Researcher: The target is a DUF4258 domain-containing protein from Hyphomicrobiales: MLKPVVYTDHANTVLLDRGLNPASVERVLREPQWIEPDRIDPAVVRYFGAVPERDGRYLRVAAVETPVNFRIASVFLDRRARPK

The starting binder is a nanobody: QVQLVESGGGLVQAGDSLRLSCAASGRTEGILLMGWFRQALGKEREFVAVIRVLVGTTYYTDSVKGRFTISRDNAKNTVYLQMNSLKPEDTAVYYCARLGLVVRFDRFSPEDVDYWGQGTQVTVSS

Folding the sequences together gives this model.
């Protein structure tokens, strides 16, 4: 059983608007290629992973990881992201 | 500040097993990545194993896959390295590490580490 991912209404709207499915978000959270801290909120980590179905652009998932879930703050297709 | 205390090192024969422990204390909130690095005489410190402590995902350097297992006990803020089928090439000082939040998961380097333990010697005789 994998740790559940909690989406906000805003995050769900972004997924629909960008044609992203939750499986891509969850893959990035569970198997990120890299992470970095959020620039503003110290409880938030940015998780990055390639999205092969979107021409290899990187998905940036900002989330708080707790012992029981991931709470999604934002989701973004990041044209400038690169492995550190 | 975080303090990391390793234990479990020693002198063993090839083929033996050892279990290393690393207890974290101090400001342990928000620890996401812990692991083990090792340094053999005359060599640079190298990645051995890393664990994402909340989700449990593990990563290993190729030379230890299938022989070493990293695990955690979050109630004790402790990570373990079970080292089986030890070889003379595994001889090194083993360092517990708490990695920071700027990390690539396809490779780990000493530069990724925020806090090091003092190290524990593992010596494997042939």
């Amino acid at each position: 059983m994998l740790k559940p991912v909690v989406y906000t209404d805003h995050a769900n709207t972004v997924l629909l608007d960008r044609g992203l499915n939750p499986a891509s978000v969850e893959r990035v959270l569970r198997e990120p290629q890299w992470i970095e801290p959020d620039r503003i909120d110290p409880a938030v980590v940015r998780y990055f992973g390639a999205v092969p179905e979107r021409d290899g652009r990187y998905l940036r998932v900002a989330a708080v990881e707790t012992p029981v879930n991931f709470r999604i703050a934002s989701v973004f297709l990041d044209r400038r992201a690169r492995p550190k | 500040q975080v303090q990391l205390v390793e234990s479990g090192g020693g002198l063993v024969q090839a083929g033996d097993s050892l279990r290393l422990s690393c207890a974290a204390s101090g400001r342990t909130e928000g620890i996401l990545l812990m692991g083990w690095f090792r340094q053999a005489l005359g060599k640079e410190r190298e990645f051995v194993a890393v664990i994402r402590v909340l989700v449990g995902t593990t990563y290993y350097t190729d030379s230890v896959k299938g022989r070493f297992t990293i695990s955690r006990d979050n109630a004790k803020n402790t990570v373990y390295l079970q080292m089986n089928s030890l070889k003379p090439e595994d001889t090194a000082v083993y360092y517990c590490a708490r990695l920071g939040l700027v990390v690539r998961f396809d490779r780990f380097s000493p530069e990724d580490v925020d806090y090091w333990g003092q190290g524990t010697q593992v010596t494997v005789s042939s």

Where do they meet?

Modeller: The binder's CDR3 loop makes backbone hydrogen bonds along the target strand running from Gln33 to Pro37, while CDR2 meets target Leu29, Arg30, Glu65 and Phe70. Numbering is sequential along each chain, not by an antibody scheme. All structures and outcomes here come from computation, not measurement.

Researcher: In CDR3, Leu101 rests on target Pro37 and Val45, and Phe105 covers target Pro32 through Ile35. What does L101P+F105L do?

Modeller: It is predicted to bind worse, with no reliable pose. Proline cannot donate a backbone hydrogen bond, which may disturb pairing with target Glu36, but losing the aromatic ring could also matter.

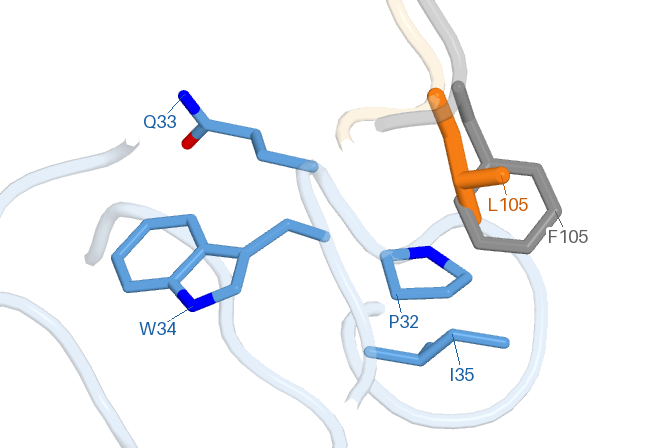
F105L beside target Pro32 through Ile35, with the old side chain gray, the new orange and the target's residues blue. In every panel, a dashed line is a polar contact in that particular model; the text counts only contacts that most of the models share.

Researcher: And T57D+V102Y+V103L? Thr57 grazes target Arg30, Val102 brushes target Ile35, Pro37 and Lys84, and Val103 pairs with Ile35's backbone.

Modeller: A large predicted loss, without a dependable pose. Bulkier side chains may disrupt the strand pairing.

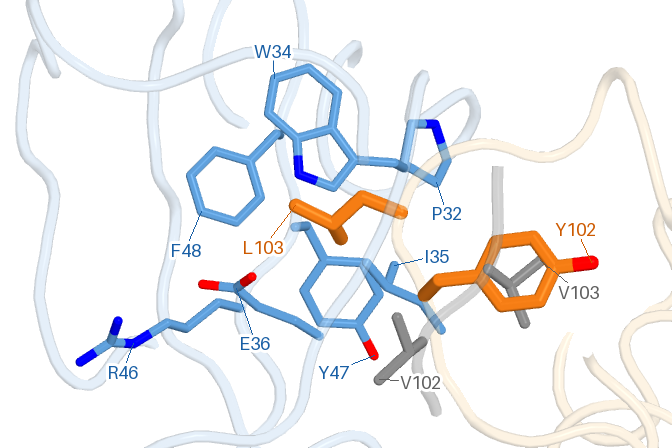
V103L and V102Y overlaid on the earlier pose, near target Trp34, Ile35 and Glu36.

Researcher: V102Q+R104Q+F105T changes Val102, Phe105 and also Arg104, which lies against target Pro83 and Lys84.

Modeller: That mutant ranks far lower and cannot be placed confidently. Small, polar threonine probably cannot replace the ring's packing, though its effect isn't isolated.

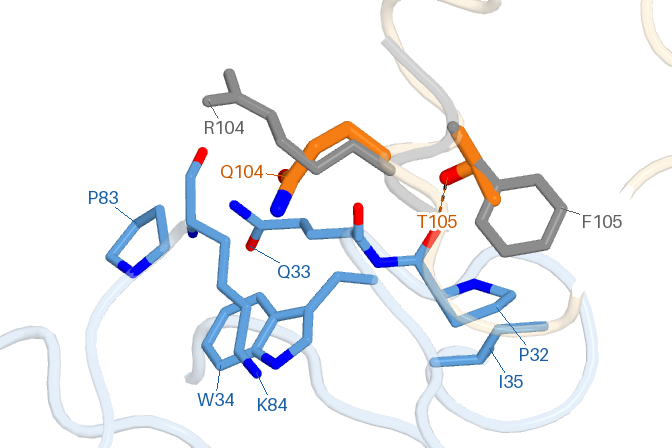
F105T and R104Q with target Pro32 through Ile35, Pro83 and Lys84.

Researcher: What about L33F+R52L+F105L? Besides Phe105, it changes Leu33, which skims target Ile35, and Arg52, which hydrogen-bonds to the backbone of target Leu29 and Arg30 and salt-bridges Glu65.

Modeller: It is predicted to be strongly deleterious. The pose is uncertain, but leucine can make none of arginine's side-chain bonds, a plausible cost.

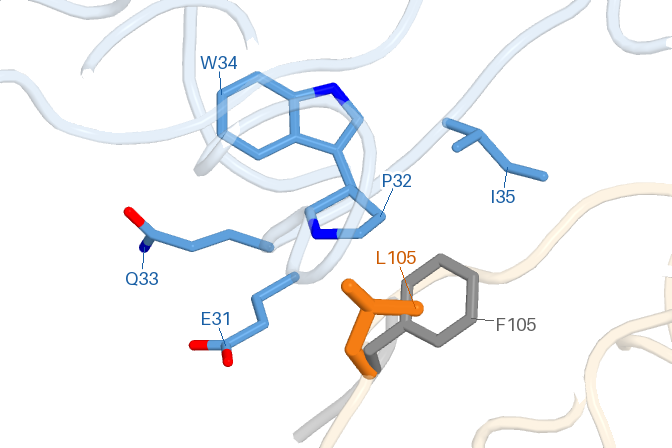
F105L overlaid on the earlier pose, beside target Glu31 through Ile35.

Researcher: F105W+D112W enlarges that ring and replaces Asp112, which has no lasting target contact.

Modeller: This is expected to be a much weaker binder, with no settled placement. Tryptophan may be too large for phenylalanine's spot, or losing Asp112 may alter the loop.

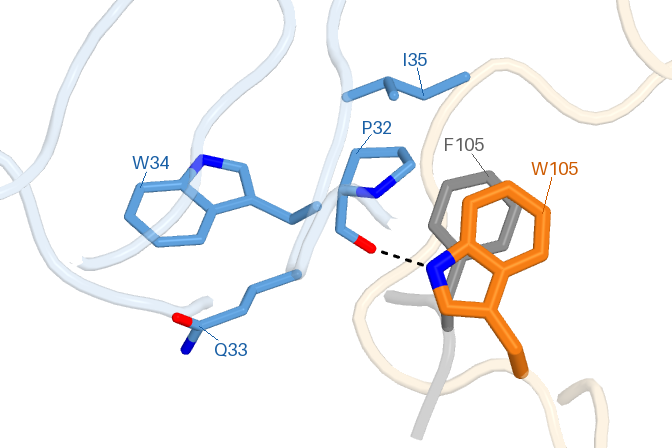
F105W against target Pro32 through Ile35.

Researcher: How about V53T+L54F+V102N? Val53 has no steady contact, Leu54 leans on target Glu65, and Val102 touches the target only lightly.

Modeller: A predicted gain makes this the best design so far. Phe54 reaches target Lys3, Glu65, Thr66 and Pro67, Asn102 hydrogen-bonds to target Lys84, and Thr53 stays unengaged. Binder Val55 and Thr57 also gain contacts with target Arg30. Any of these additions might help.

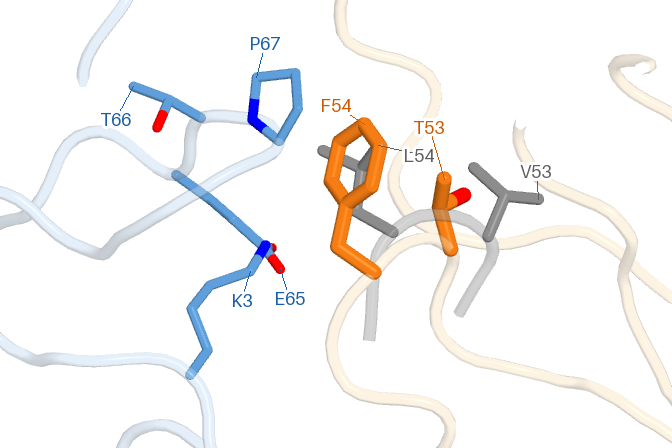
L54F and V53T with target Lys3, Glu65, Thr66 and Pro67.

Researcher: From there, F54L+Y59K+F105H changes both packed phenylalanines, plus Tyr59, which brushes target Arg30 through Pro32.

Modeller: It ranks far lower, and no trustworthy pose emerges. Histidine may be too polar for the surface Phe105 covers.

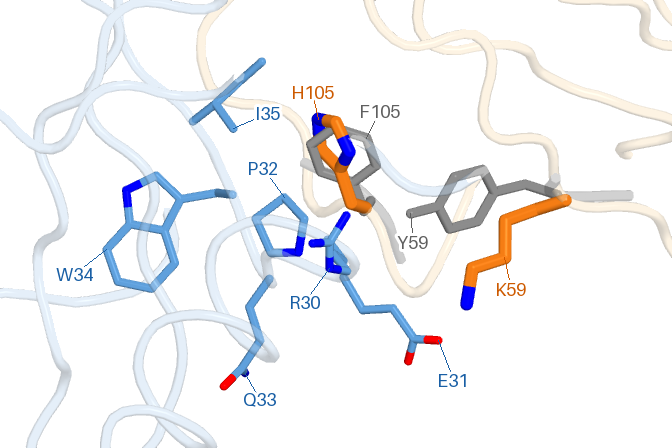
F105H and Y59K beside target Arg30 through Ile35.

Researcher: And F54L+V55I? Phe54 has that broad contact around target Glu65, and Val55 sits against target Arg30 and Phe70.

Modeller: It is predicted to bind better, so both mutations carry forward. Leu54 keeps target Glu65 through Pro67. Ile55 retains valine's packing and adds a backbone hydrogen bond to target Glu65, although binder Thr57 loses its bond to Arg30. Isoleucine may fill the space better, and F54L now looks an unlikely cause of the previous loss.

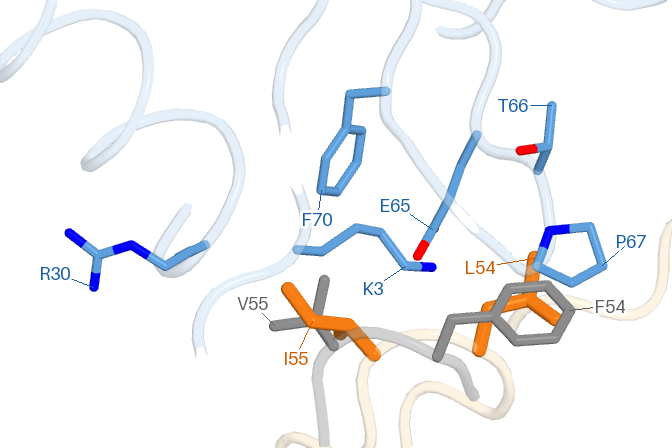
F54L and V55I with target Arg30, Glu65, Pro67 and Phe70.

Researcher: What of T57S+N102D+V103Y? Thr57 grazes target Arg30, Asn102 now only skims target Ile35 through Pro37 and Lys84, and Val103 pairs and packs with Ile35.

Modeller: The predicted loss is large, and the pose unresolved. Aspartate may repel target Glu36, or tyrosine may crowd Ile35.

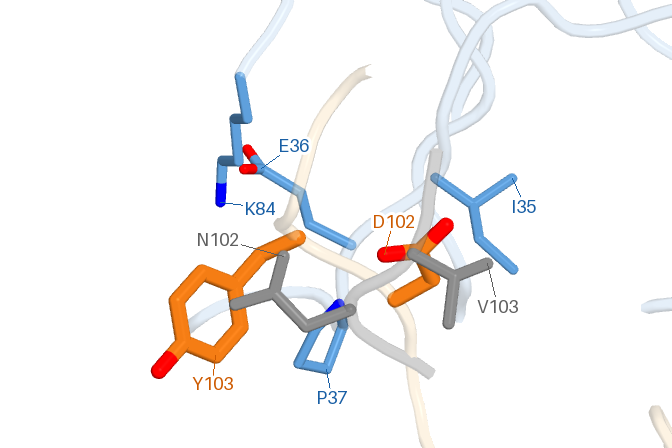
N102D and V103Y overlaid on the earlier pose, near target Ile35 through Pro37 and Lys84.

Researcher: R52M+L54T replaces the arginine linking target Leu29, Arg30 and Glu65, and the leucine on target Glu65 through Pro67.

Modeller: It is predicted to be deleterious. Met52 only rests against target Pro32, while Thr54 hydrogen-bonds to Glu65 but leaves Thr66 and Pro67. Binder Ile55 loses its Glu65 bond. New contacts from binder Ile55 to target Leu2 and Thr57 to target Arg30 apparently cannot compensate.

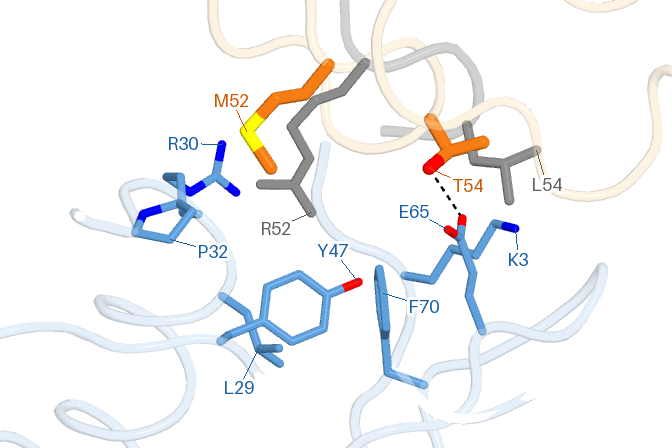
R52M and L54T with target Leu29, Arg30, Pro32 and Glu65.

Researcher: L54T+N102Y+V103F swaps that leucine again and puts rings at two positions beside target Ile35.

Modeller: That mutant is predicted to bind far worse, with no clear pose. As with earlier enlargements of Val103, crowding of the paired strands is possible.

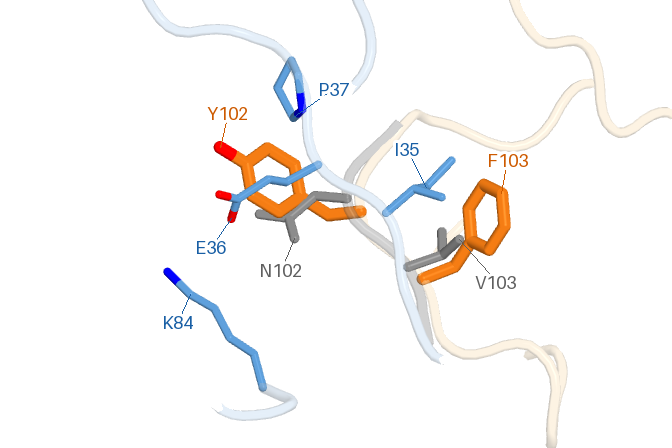
N102Y and V103F near target Ile35 through Pro37 and Lys84.

Researcher: And L33N+L54V+L101N? Leu33 brushes target Ile35, Leu54 covers target Glu65 through Pro67, and Leu101 meets target Pro37 and Val45.

Modeller: It ranks much lower. Asn33 still brushes Ile35, Val54 loses target Thr66, and binder Ile55 loses its Glu65 bond. Asn101 keeps the backbone bond to target Glu36 but not the hydrophobic packing, suggesting that pairing alone is insufficient.

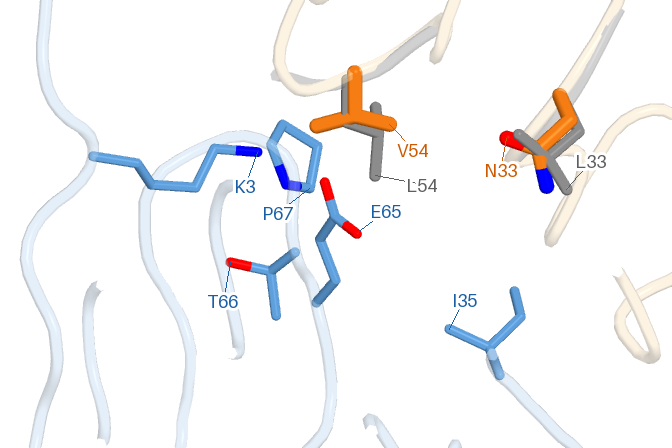
L54V and L33N with target Ile35 and Glu65 through Pro67.

Researcher: R52Q+L54A+N102R alters two partners of target Glu65, along with the loosely touching Asn102.

Modeller: A far weaker binder is expected. Gln52 keeps only the bond to target Leu29, and Ala54 contacts target Glu65 and Phe70. Binder Thr57 regains its hydrogen bond while Ile55 loses its own. Arg102 forms a salt bridge with target Glu36, but the CDR2 losses probably outweigh it.

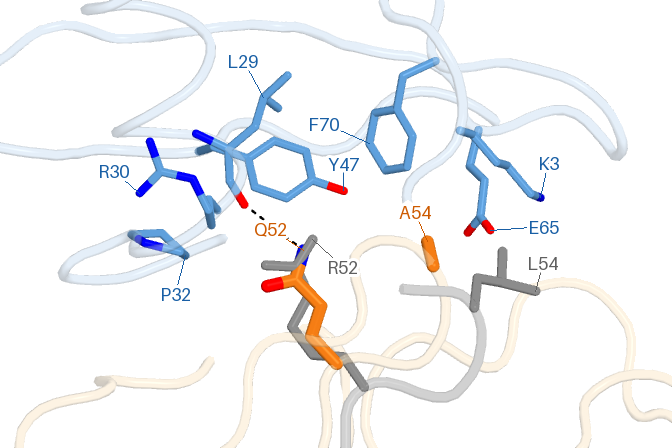
R52Q and L54A with target Leu29, Arg30, Glu65 and Phe70.

Researcher: What about R52K+I55V+F105N? Arg52 and Ile55 both engage target Arg30 and Glu65, and Phe105 covers the target strand.

Modeller: It is predicted to be highly deleterious and lacks a convincing pose. Lysine keeps the charge but perhaps not arginine's bonding geometry, and losing the ring could equally explain it.

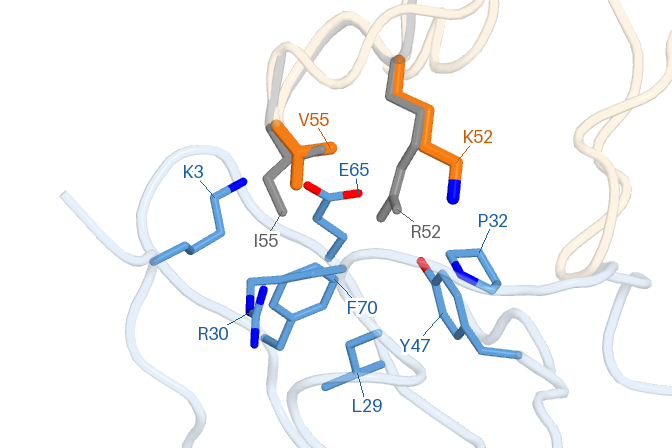
R52K and I55V overlaid on the earlier pose, near target Leu29, Arg30, Glu65 and Phe70.

Researcher: L32I+T57R+N102R changes three light contacts: Leu32 with target Val45 and Glu65, Thr57 with target Arg30, and Asn102 around target Glu36.

Modeller: It ranks higher and becomes the best design so far. Arg102 salt-bridges target Glu36 and lies on Pro37, despite the like charge of nearby Lys84. Ile32 loses steady contact, and Arg57 only grazes target Arg30 and Glu31. Binder Ile55 loses its Glu65 bond, but Gly30 and Ile31 in CDR1 now engage the target. The salt bridge and CDR1 contacts may both contribute.

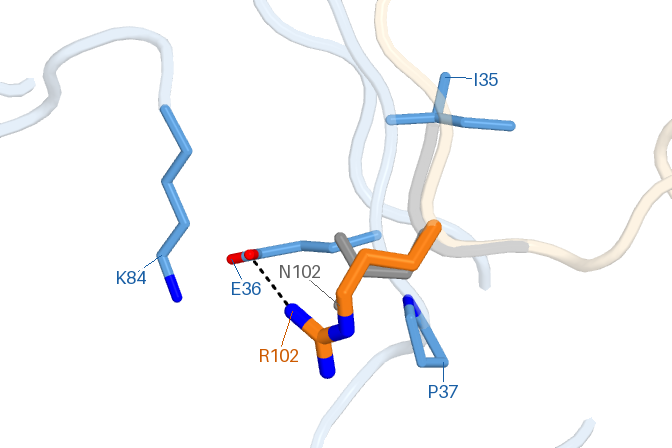
N102R with target Ile35, Glu36, Pro37 and Lys84.

Researcher: And G30T+I55L+Y59V? Gly30 pairs with target Glu65's backbone, Ile55 nestles against target Lys3, Arg30 and Phe70, and Tyr59 skims that Arg30.

Modeller: A large predicted loss, with placement uncertain. Threonine may resist a backbone shape that glycine allows, or leucine's different branching may fit poorly.

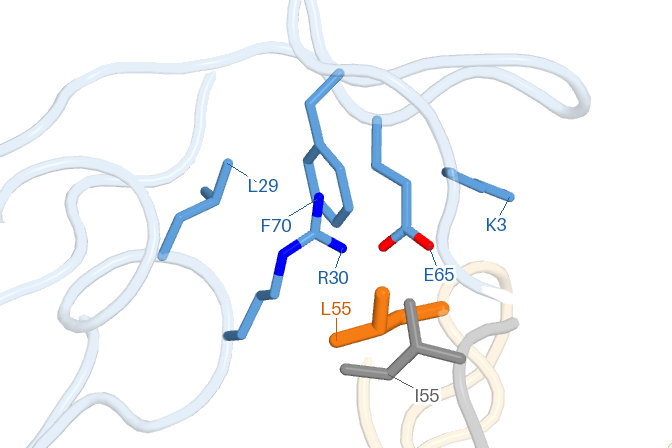
I55L among target Lys3, Arg30, Glu65 and Phe70.

Researcher: G30N+I31V+R104L also replaces that glycine. Ile31 contacts target Ile35 and Val45, while Arg104 lies on target Pro83 and Lys84, bonding to the latter's backbone.

Modeller: It is predicted to bind worse. Asn30 merely brushes target Glu65, and Val31 loses steady contact. Leu104 packs against target Trp34, Pro83 and Lys84 without the hydrogen bond. CDR1's loosened hold is a likely contributor.

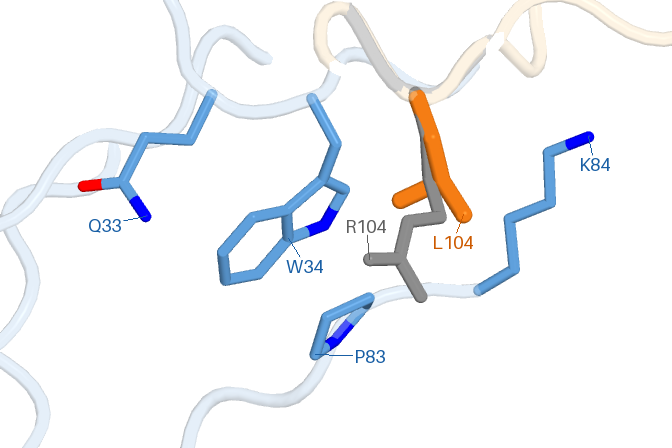
R104L with target Gln33, Trp34, Pro83 and Lys84.

Researcher: Which design is best overall?

Modeller: The one carrying L32I+V53T+V55I+T57R+V102R, which has a confidently modelled interface and is predicted to bind far better than the start: QVQLVESGGGLVQAGDSLRLSCAASGRTEGIILMGWFRQALGKEREFVAVIRTLIGRTYYTDSVKGRFTISRDNAKNTVYLQMNSLKPEDTAVYYCARLGLRVRFDRFSPEDVDYWGQGTQVTVSS

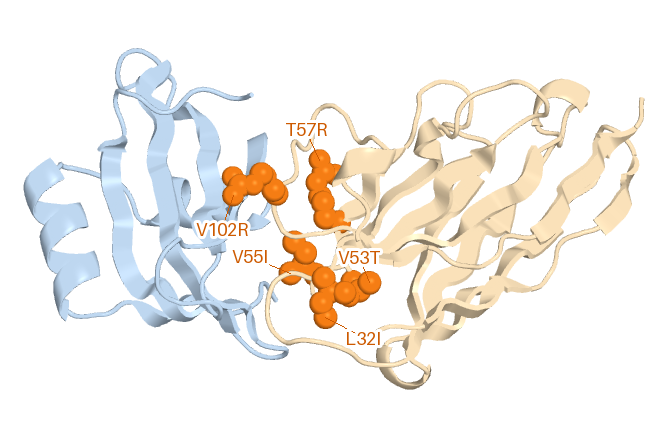
The whole final complex, target pale blue and binder pale orange, with side chains that differ from the start as orange spheres.

Researcher: What does this target want from a binder?

Modeller: Mutations always come in groups here, so individual preferences are inferences. The predictions favor a CDR3 paired with the backbone of target Gln33, Ile35 and Glu36. That loop carries hydrophobic Leu101, positive Arg102 beside target Glu36, compact Val103, Arg104 reaching target Lys84, and aromatic Phe105.

In CDR2 they favor Arg52, linking the target helix to Glu65, with hydrophobic Leu54 and Ile55 alongside. In CDR1 they favor Gly30 for backbone pairing and Ile31 for packing.

They argue against replacing binder Arg52 or Phe105, even conservatively, enlarging Val103, or giving up Leu101 or Gly30. Every mutant that includes such a change ranks lower.